Side-chain substitutions in a nanobody against glutaredoxin-1

Glutaredoxin-1 is a small enzyme that uses glutathione to reduce disulfide bonds. The site considered here comprises a cysteine-bearing loop, the helix that follows it, and parts of a neighbouring loop and helix.

Target sequence: MSKAFVDGLLQSHKVVVFSKSYCPYCHKARSALDSVNVKPDALQWIEIDDRKDCDEIQNYLGSLTGARSVPRVFINGKFFGGGDDTAAAAKNGKLAKLLQEAGAI

Starting nanobody sequence: QVQLQESGGGLVQAGGSLRLSCAASGYPVSELVMAWYRQAPGKEREFVAAIFPDGDTFYADSVKGRFTISRDNAKNTVYLQMNSLKPEDTAVYYCAAFRYRDGDYTVYWGQGTQVTVSS

Backbone model:
């Protein structure tokens, strides 16, 4: 269930972010994505904190990325980084370039 | 263990200002992500503002330009300066601290302070 849910999202969306609604690091990532004008239909933003399988999702994300923490930002199905990584990439222009190449901006 | 105590809430007329304080103990606020949340009756708790260890700040769209988060590391205290208050800002305001460790974070909550904005 959790693995299939995560894999399905990663295979079907250009940008996927796993988030918790109370997490300020997730707001940092959202601010970064907004600053480069990511297309709304390219971005799948998943709040996991109310899900019954939240812990299982985080465990699977840990196996995929090396950490259970949110946010976990994926671009073209590949792990990109957390909130600090995404913010840094927005500031140095790498995020905009990668999203343009992906067709997400 | 991080302990948080909010203060400074109260009743204020629309257009007025309040400054909330969040005194922390048990860990330096300079090494934590500190944040303010609010919860109006019958609504979910919503993000208001955060300040990161490096000094970066982030705000909900509804409060940008009106609210300012800051901290005083010497007093181990975080503030929320609220200007141009509106009746829709009425809520219980919660301070939160996020301590990163072991590949995840732990969140600590204060007890909340009531802010009531009269029209």
């Amino acid at each position: 269930m959790s693995k299939a849910f995560v894999d399905g999202l990663l295979q079907s969306h250009k940008v996927v972010v796993f988030s918790k609604s109370y997490c300020p690091y997730c707001h940092k990532a959202r601010s970064a994505l907004d600053s480069v004008n990511v297309k709304p239909d390219a971005l799948q933003w998943i709040e996991i904190d109310d899900r019954k399988d939240c812990d299982e999702i985080q465990n699977y994300l840990g196996s995929l990325t090396g950490a259970r923490s949110v946010p976990r930002v994926f671009i073209n199905g590949k792990f990109f980084g957390g909130g600090d990584d995404t913010a840094a990439a927005a500031k140095n222009g790498k995020l905009a370039k990668l999203l343009q190449e992906a067709g997400a901006i | 263990q991080v302990q948080l105590q909010e203060s400074g809430g109260g009743l204020v007329q629309a257009g007025g200002s309040l400054r909330l304080s969040c005194a922390a103990s048990g860990y330096p606020v300079s090494e934590l992500v500190m944040a303010w949340y609010r919860q109006a009756p019958g609504k979910e708790r919503e993000f208001v503002a955060a300040i990161f260890p490096d000094g970066d700040t982030f705000y909900a769209d509804s409060v940008k330009g009106r609210f300012t988060i800051s901290r005083d590391n010497a007093k181990n205290t975080v503030y929320l300066q609220m200007n141009s208050l509106k009746p829709e800002d009425t809520a219980v305001y919660y301070c939160a601290a996020f301590r990163y460790r072991d590949g995840d974070y732990t969140v600590y909550w204060g007890q909340g302070t009531q802010v009531t904005v009269s029209s």

Numbering runs sequentially along each chain, without an antibody numbering scheme. Nothing here is measured in a laboratory: both structures and outcomes are computational predictions.

Initially, the binder's framework meets target Tyr22 and His27, while its three variable loops, CDR1 to CDR3, gather around target Pro24 and Tyr25. CDR3 also reaches target Arg68 and Ser69. Each design is made from, and compared with, the best so far, called the parent sequence.

The first design, p.Phe58Leu, replaces a CDR2 ring that lies against target Lys28 and Ser31. The substitution is predicted to favor binding strongly. Leucine contacts target His27 and Lys28, and binder Asp56 shifts its salt bridge from target Lys91 to Lys28. The smaller hydrophobic side chain probably fits the helix better. This design becomes the parent sequence.

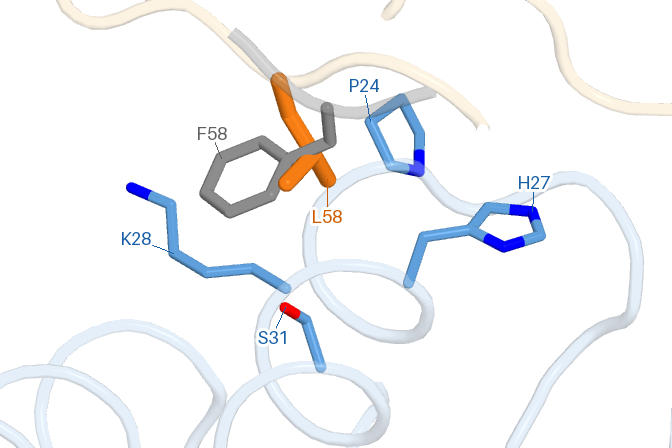
The p.Phe58Leu substitution, with the old side chain gray, the new one orange, and target Pro24, His27, Lys28 and Ser31 blue. Dashes in these pictures mark polar contacts in a single prediction; the discussion ignores those that don't recur across predictions.

Also in CDR2, p.Phe52Ile replaces a ring that spans target Pro24, Tyr25 and Lys28. The variant's predicted grip is far looser than before. Of these partners, isoleucine keeps only Tyr25, and binder Asp56 loses its salt bridge. A short, branched chain apparently cannot cover the same surface.

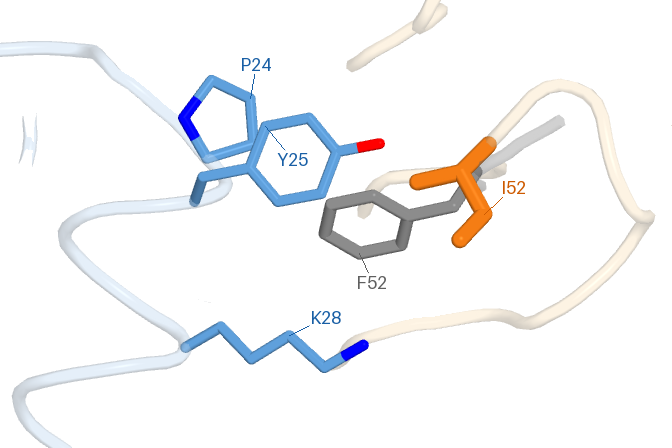
Binder p.Phe52Ile beside target Pro24, Tyr25 and Lys28.

With p.Phe52Asp, the same ring gives way to a small acid. This is computed to be highly unfavorable for binding. Aspartate hydrogen-bonds to target Tyr25, but the ring's packing and the binder Asp56 salt bridge disappear. One polar bond seems poor compensation for a broad nonpolar contact.

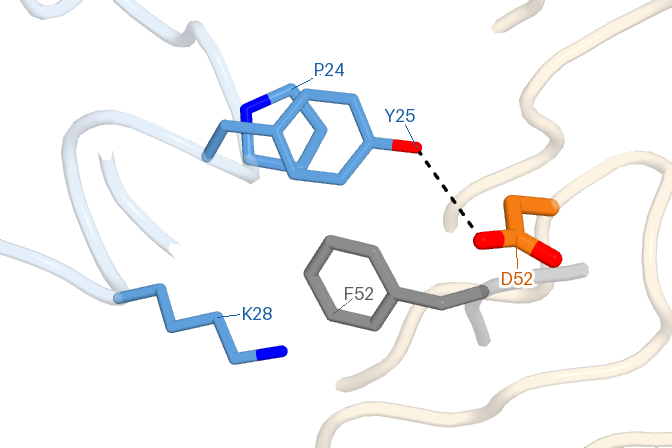
Binder p.Phe52Asp beside target Pro24, Tyr25 and Lys28.

In CDR3, p.Phe98Met alters a residue resting on target Tyr22 and Pro24. The change leaves predicted affinity about the same. Methionine lies against target Cys23, Pro24 and Tyr25, apparently trading one set of nonpolar contacts for an equivalent one. The parent sequence is kept.

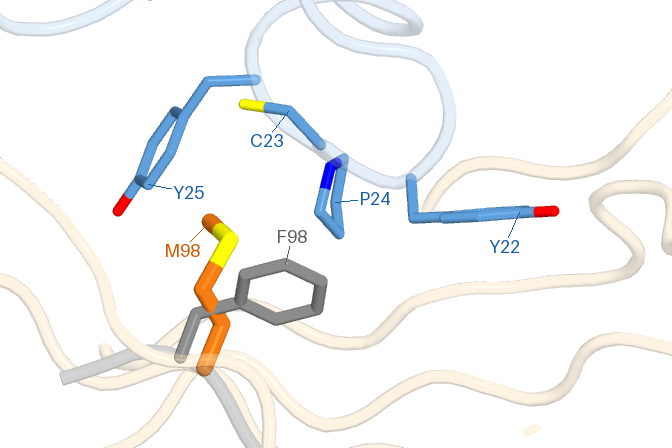
Binder p.Phe98Met with target Tyr22, Cys23, Pro24 and Tyr25.

The next design is p.Pro53Trp + p.Gly103Asn + p.Asp104Asn. Binder Pro53 in CDR2 grazes target Tyr25. In CDR3, Gly103 shares a backbone hydrogen bond with target Ser69, while Asp104 forms a salt bridge with target Arg68 and a hydrogen bond with target Gln58. Applied to the parent sequence, the combination is predicted to disfavor binding. Tryptophan gains a hydrogen bond to target Tyr25, but both asparagines merely brush the target. The lost CDR3 bonds are a plausible cause, although no substitution is isolated.

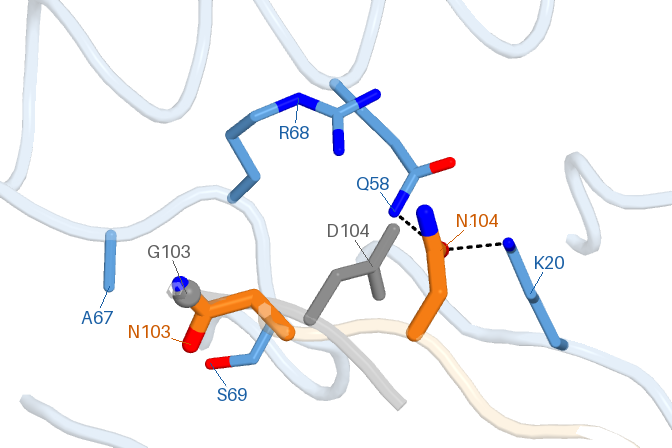
Binder p.Gly103Asn + p.Asp104Asn near target Lys20, Gln58, Ala67, Arg68 and Ser69.

In CDR1, p.Val33Ile adds one carbon to a side chain touching target Pro24 and Tyr25. The modelled grip is looser than before. Isoleucine has the same partners, so the contacts do not explain the result, though space may be tight.

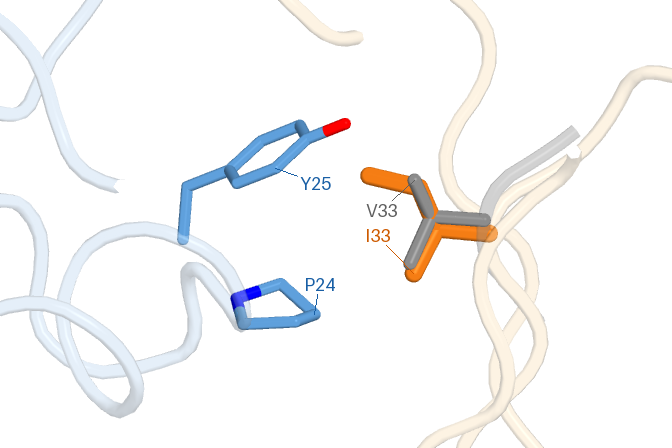
Binder p.Val33Ile beside target Pro24 and Tyr25.

The design p.Leu58Asn + p.Gly103Met + p.Asp104Pro changes the leucine on target His27 and Lys28, along with the CDR3 pair bonded to target Gln58, Arg68 and Ser69. The set is predicted to be unfavorable for binding. Asparagine hydrogen-bonds to target Ser31 and the backbone of target His27, but neither methionine nor proline keeps a consistent contact. Binder Asp61 also approaches the like-charged target Asp34. The new bonds probably fail to offset these costs.

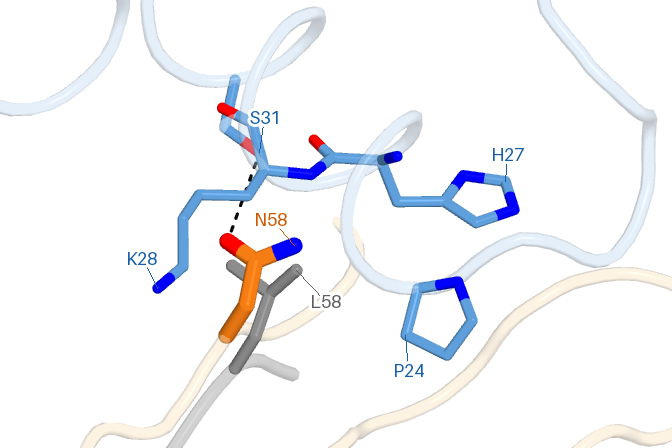
Binder p.Leu58Asn with target Pro24, His27, Lys28 and Ser31.

In p.Leu58Gln + p.Asp104Asn + p.Tyr105Trp, the same leucine and aspartate change alongside a CDR3 tyrosine that leans on target Tyr25. Together they greatly decrease predicted affinity. The new glutamine keeps only target Lys28, and tryptophan stays on target Tyr25. Asparagine hydrogen-bonds to target Gln58 and Arg68 but, being neutral, forms no salt bridge, and binder Gly103 loses its backbone bond. Lost charge pairing and reduced helix contact may both contribute.

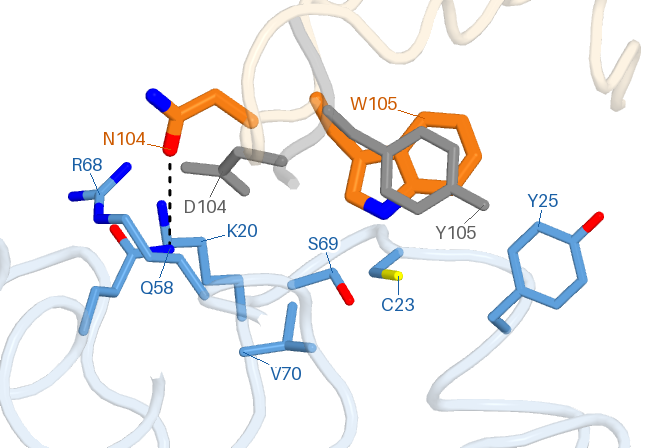
Binder p.Asp104Asn + p.Tyr105Trp near target Lys20, Tyr25, Gln58, Arg68 and Ser69.

The design p.Ala50Val + p.Phe52Glu + p.Phe98Ser alters three CDR2 and CDR3 residues that all touch target Pro24. It is predicted to disfavor binding strongly. The binder cannot be placed reliably, so no new contacts can be described. Exchanging two rings for polar groups plausibly removes much of the hydrophobic interface.

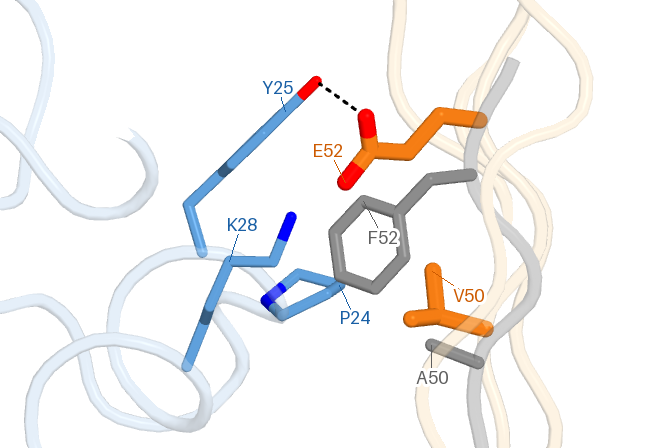
Binder p.Ala50Val + p.Phe52Glu with target Pro24, Tyr25 and Lys28.

With p.Phe52Arg, a long, positive side chain replaces the ring over target Pro24, Tyr25 and Lys28. The expected grip is much looser. Arginine touches and hydrogen-bonds to target Tyr25 and forms a salt bridge with target Asp84, but sits near the positive target Lys28. Repulsion and lost ring packing probably outweigh the gains.

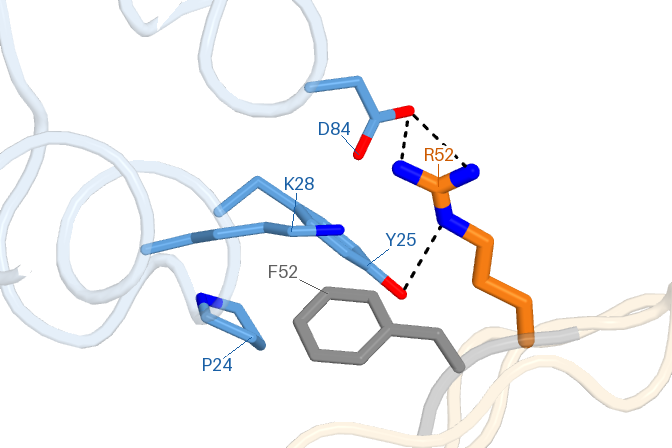
Binder p.Phe52Arg with target Pro24, Tyr25, Lys28 and Asp84.

The substitution p.Phe52Tyr adds a hydroxyl to that same ring. It is predicted to be favorable for binding. Tyrosine retains all three packing partners and hydrogen-bonds to the backbone of target Pro24, while binder Tyr37 gains a hydrogen bond to target His27. Here a polar group probably helps because the ring remains. This design becomes the parent sequence.

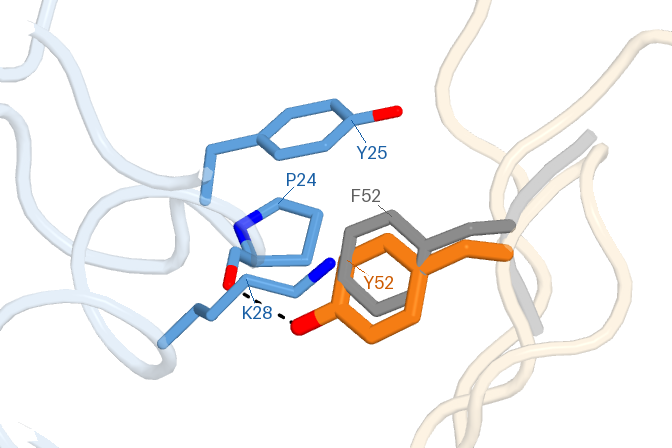
Binder p.Phe52Tyr beside target Pro24, Tyr25 and Lys28.

Next, p.Val33Ala shortens the CDR1 residue on target Pro24 and Tyr25. The change does not appreciably alter computed affinity. Alanine keeps only target Tyr25, and binder Asp56 switches back to target Lys91. Valine's extra bulk appears dispensable, but the substitution is not carried forward.

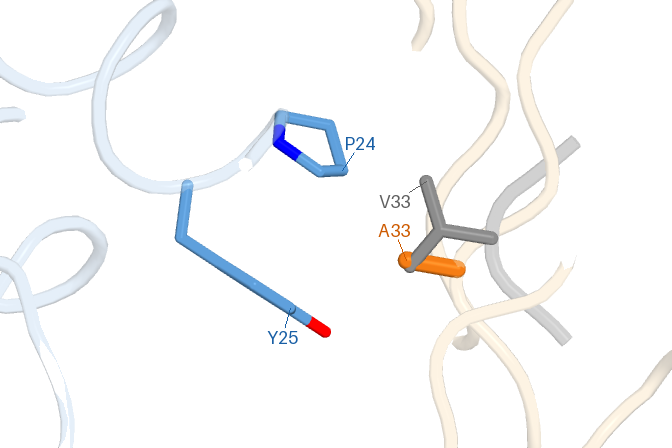
Binder p.Val33Ala beside target Pro24 and Tyr25.

The design p.Tyr52Phe + p.Phe98Leu + p.Thr106Ile removes the hydroxyl bonded to target Pro24, replaces the ring on target Tyr22 and Pro24, and changes a CDR3 threonine with no lasting target contact. Applied to the parent sequence, it is predicted to favor binding. Binder Phe52 keeps its three partners, Leu98 meets target Cys23 and Pro24, and the isoleucine remains unengaged. Binder Ala50 and Val107 gain contacts with target Pro24 and Tyr22, respectively. Since p.Tyr52Phe alone would undo an earlier gain, the benefit presumably involves one or both of the other substitutions, perhaps through CDR3 repacking. All three pass into the parent sequence.

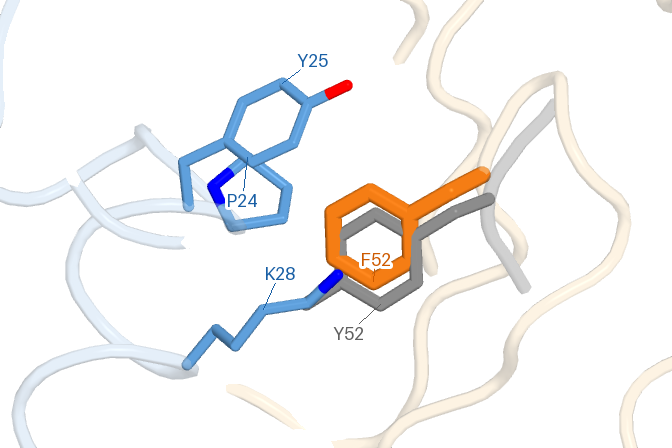
Binder p.Tyr52Phe beside target Pro24, Tyr25 and Lys28.

With p.Val33Tyr, a ring replaces the valine against target Pro24 and Tyr25. The variant's predicted grip is far looser. Tyrosine touches the same residues, so contacts again offer no explanation. Crowding would fit all three substitutions here: alanine is tolerated, isoleucine costs something, and tyrosine costs more.

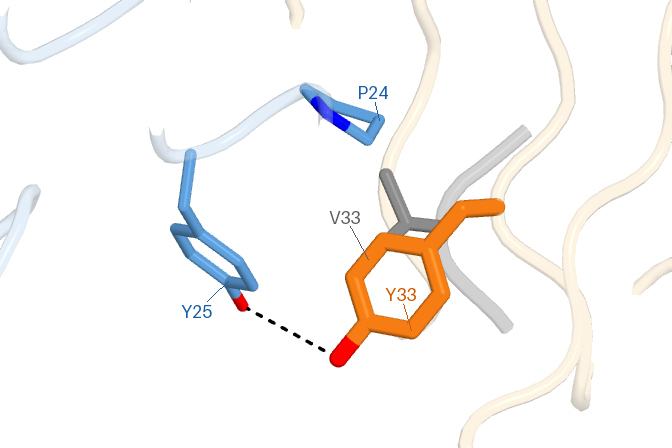
Binder p.Val33Tyr beside target Pro24 and Tyr25.

The substitution p.Asp104Trp replaces an acid that now pairs with target Lys20 and Arg68 and hydrogen-bonds to target Gln58. It is modelled as highly unfavorable for binding. Tryptophan only skims target Arg68, and binder Gly103 loses its bond to target Ser69. A small, negative side chain probably holds this loop against the target's basic patch.

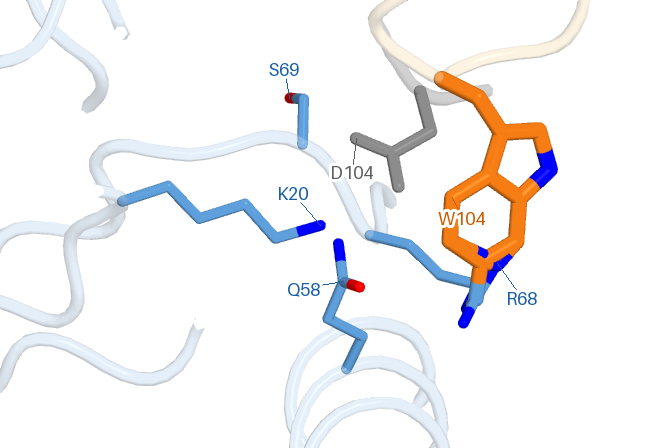
Binder p.Asp104Trp near target Lys20, Gln58, Arg68 and Ser69.

In p.Phe52Met, a flexible nonpolar chain replaces the ring across target Pro24, Tyr25 and Lys28. The change sharply decreases predicted affinity. Methionine keeps the first two partners but misses the lysine, and binder Leu58 leaves target His27. Hydrophobicity alone seems insufficient without the flat aromatic face.

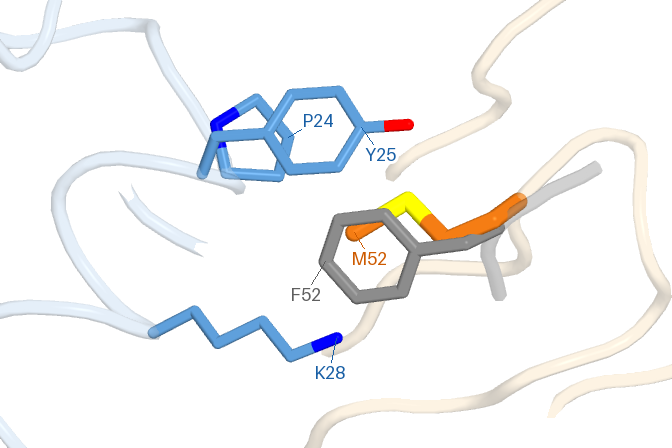
Binder p.Phe52Met beside target Pro24, Tyr25 and Lys28.

In CDR3, p.Val107Ile enlarges a residue resting on target Tyr22. The substitution is predicted to disfavor binding. Isoleucine makes only glancing contact with that ring, although binder Arg45 regains it. The longer branch may fit less neatly.

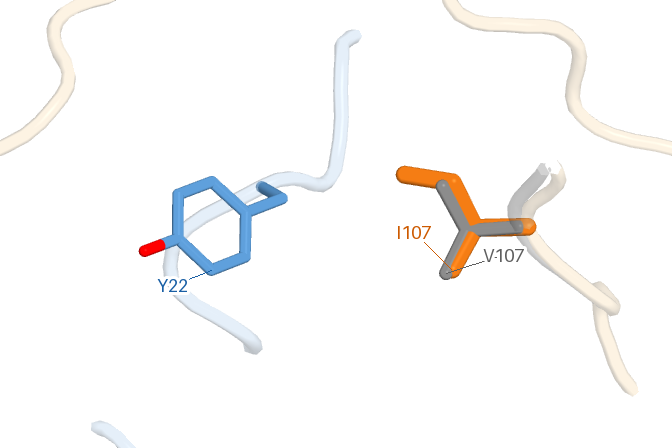
Binder p.Val107Ile beside target Tyr22.

The best design overall differs from the start by p.Phe58Leu + p.Phe98Leu + p.Thr106Ile, with position 52 back at phenylalanine. Its interface is modelled with confidence, and its predicted binding is far better than that of the starting nanobody.

Final nanobody sequence: QVQLQESGGGLVQAGGSLRLSCAASGYPVSELVMAWYRQAPGKEREFVAAIFPDGDTLYADSVKGRFTISRDNAKNTVYLQMNSLKPEDTAVYYCAALRYRDGDYIVYWGQGTQVTVSS

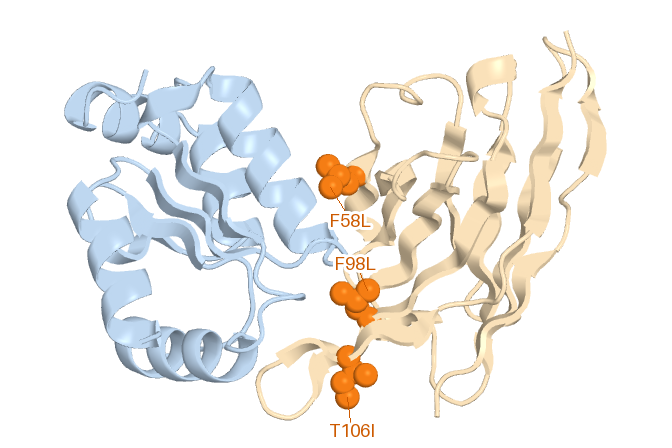
The final complex, with the target pale blue, the binder pale orange, and side chains that differ from the start shown as orange spheres.

The predictions favor a closely fitted nonpolar surface around target Tyr22, Pro24 and Tyr25. Binder position 52 calls for phenylalanine or tyrosine, and position 33 for something small, valine or alanine. Leucine is preferred to phenylalanine at binder position 58, and valine to isoleucine at 107, while 98 accommodates several hydrophobic side chains. Framework Tyr37, Phe47 and Trp109 also line the interface, though none is varied.

At the edges, the favored binder pairs its Asp104 with target Lys20 and Arg68, its Gly103 backbone with target Ser69, and its Asp56 with target Lys28. The predictions argue against charged or aliphatic replacements at binder position 52, added bulk at 33, and removal of the acid at 104. They also suggest that a new hydrogen bond is most useful when the existing packing is preserved.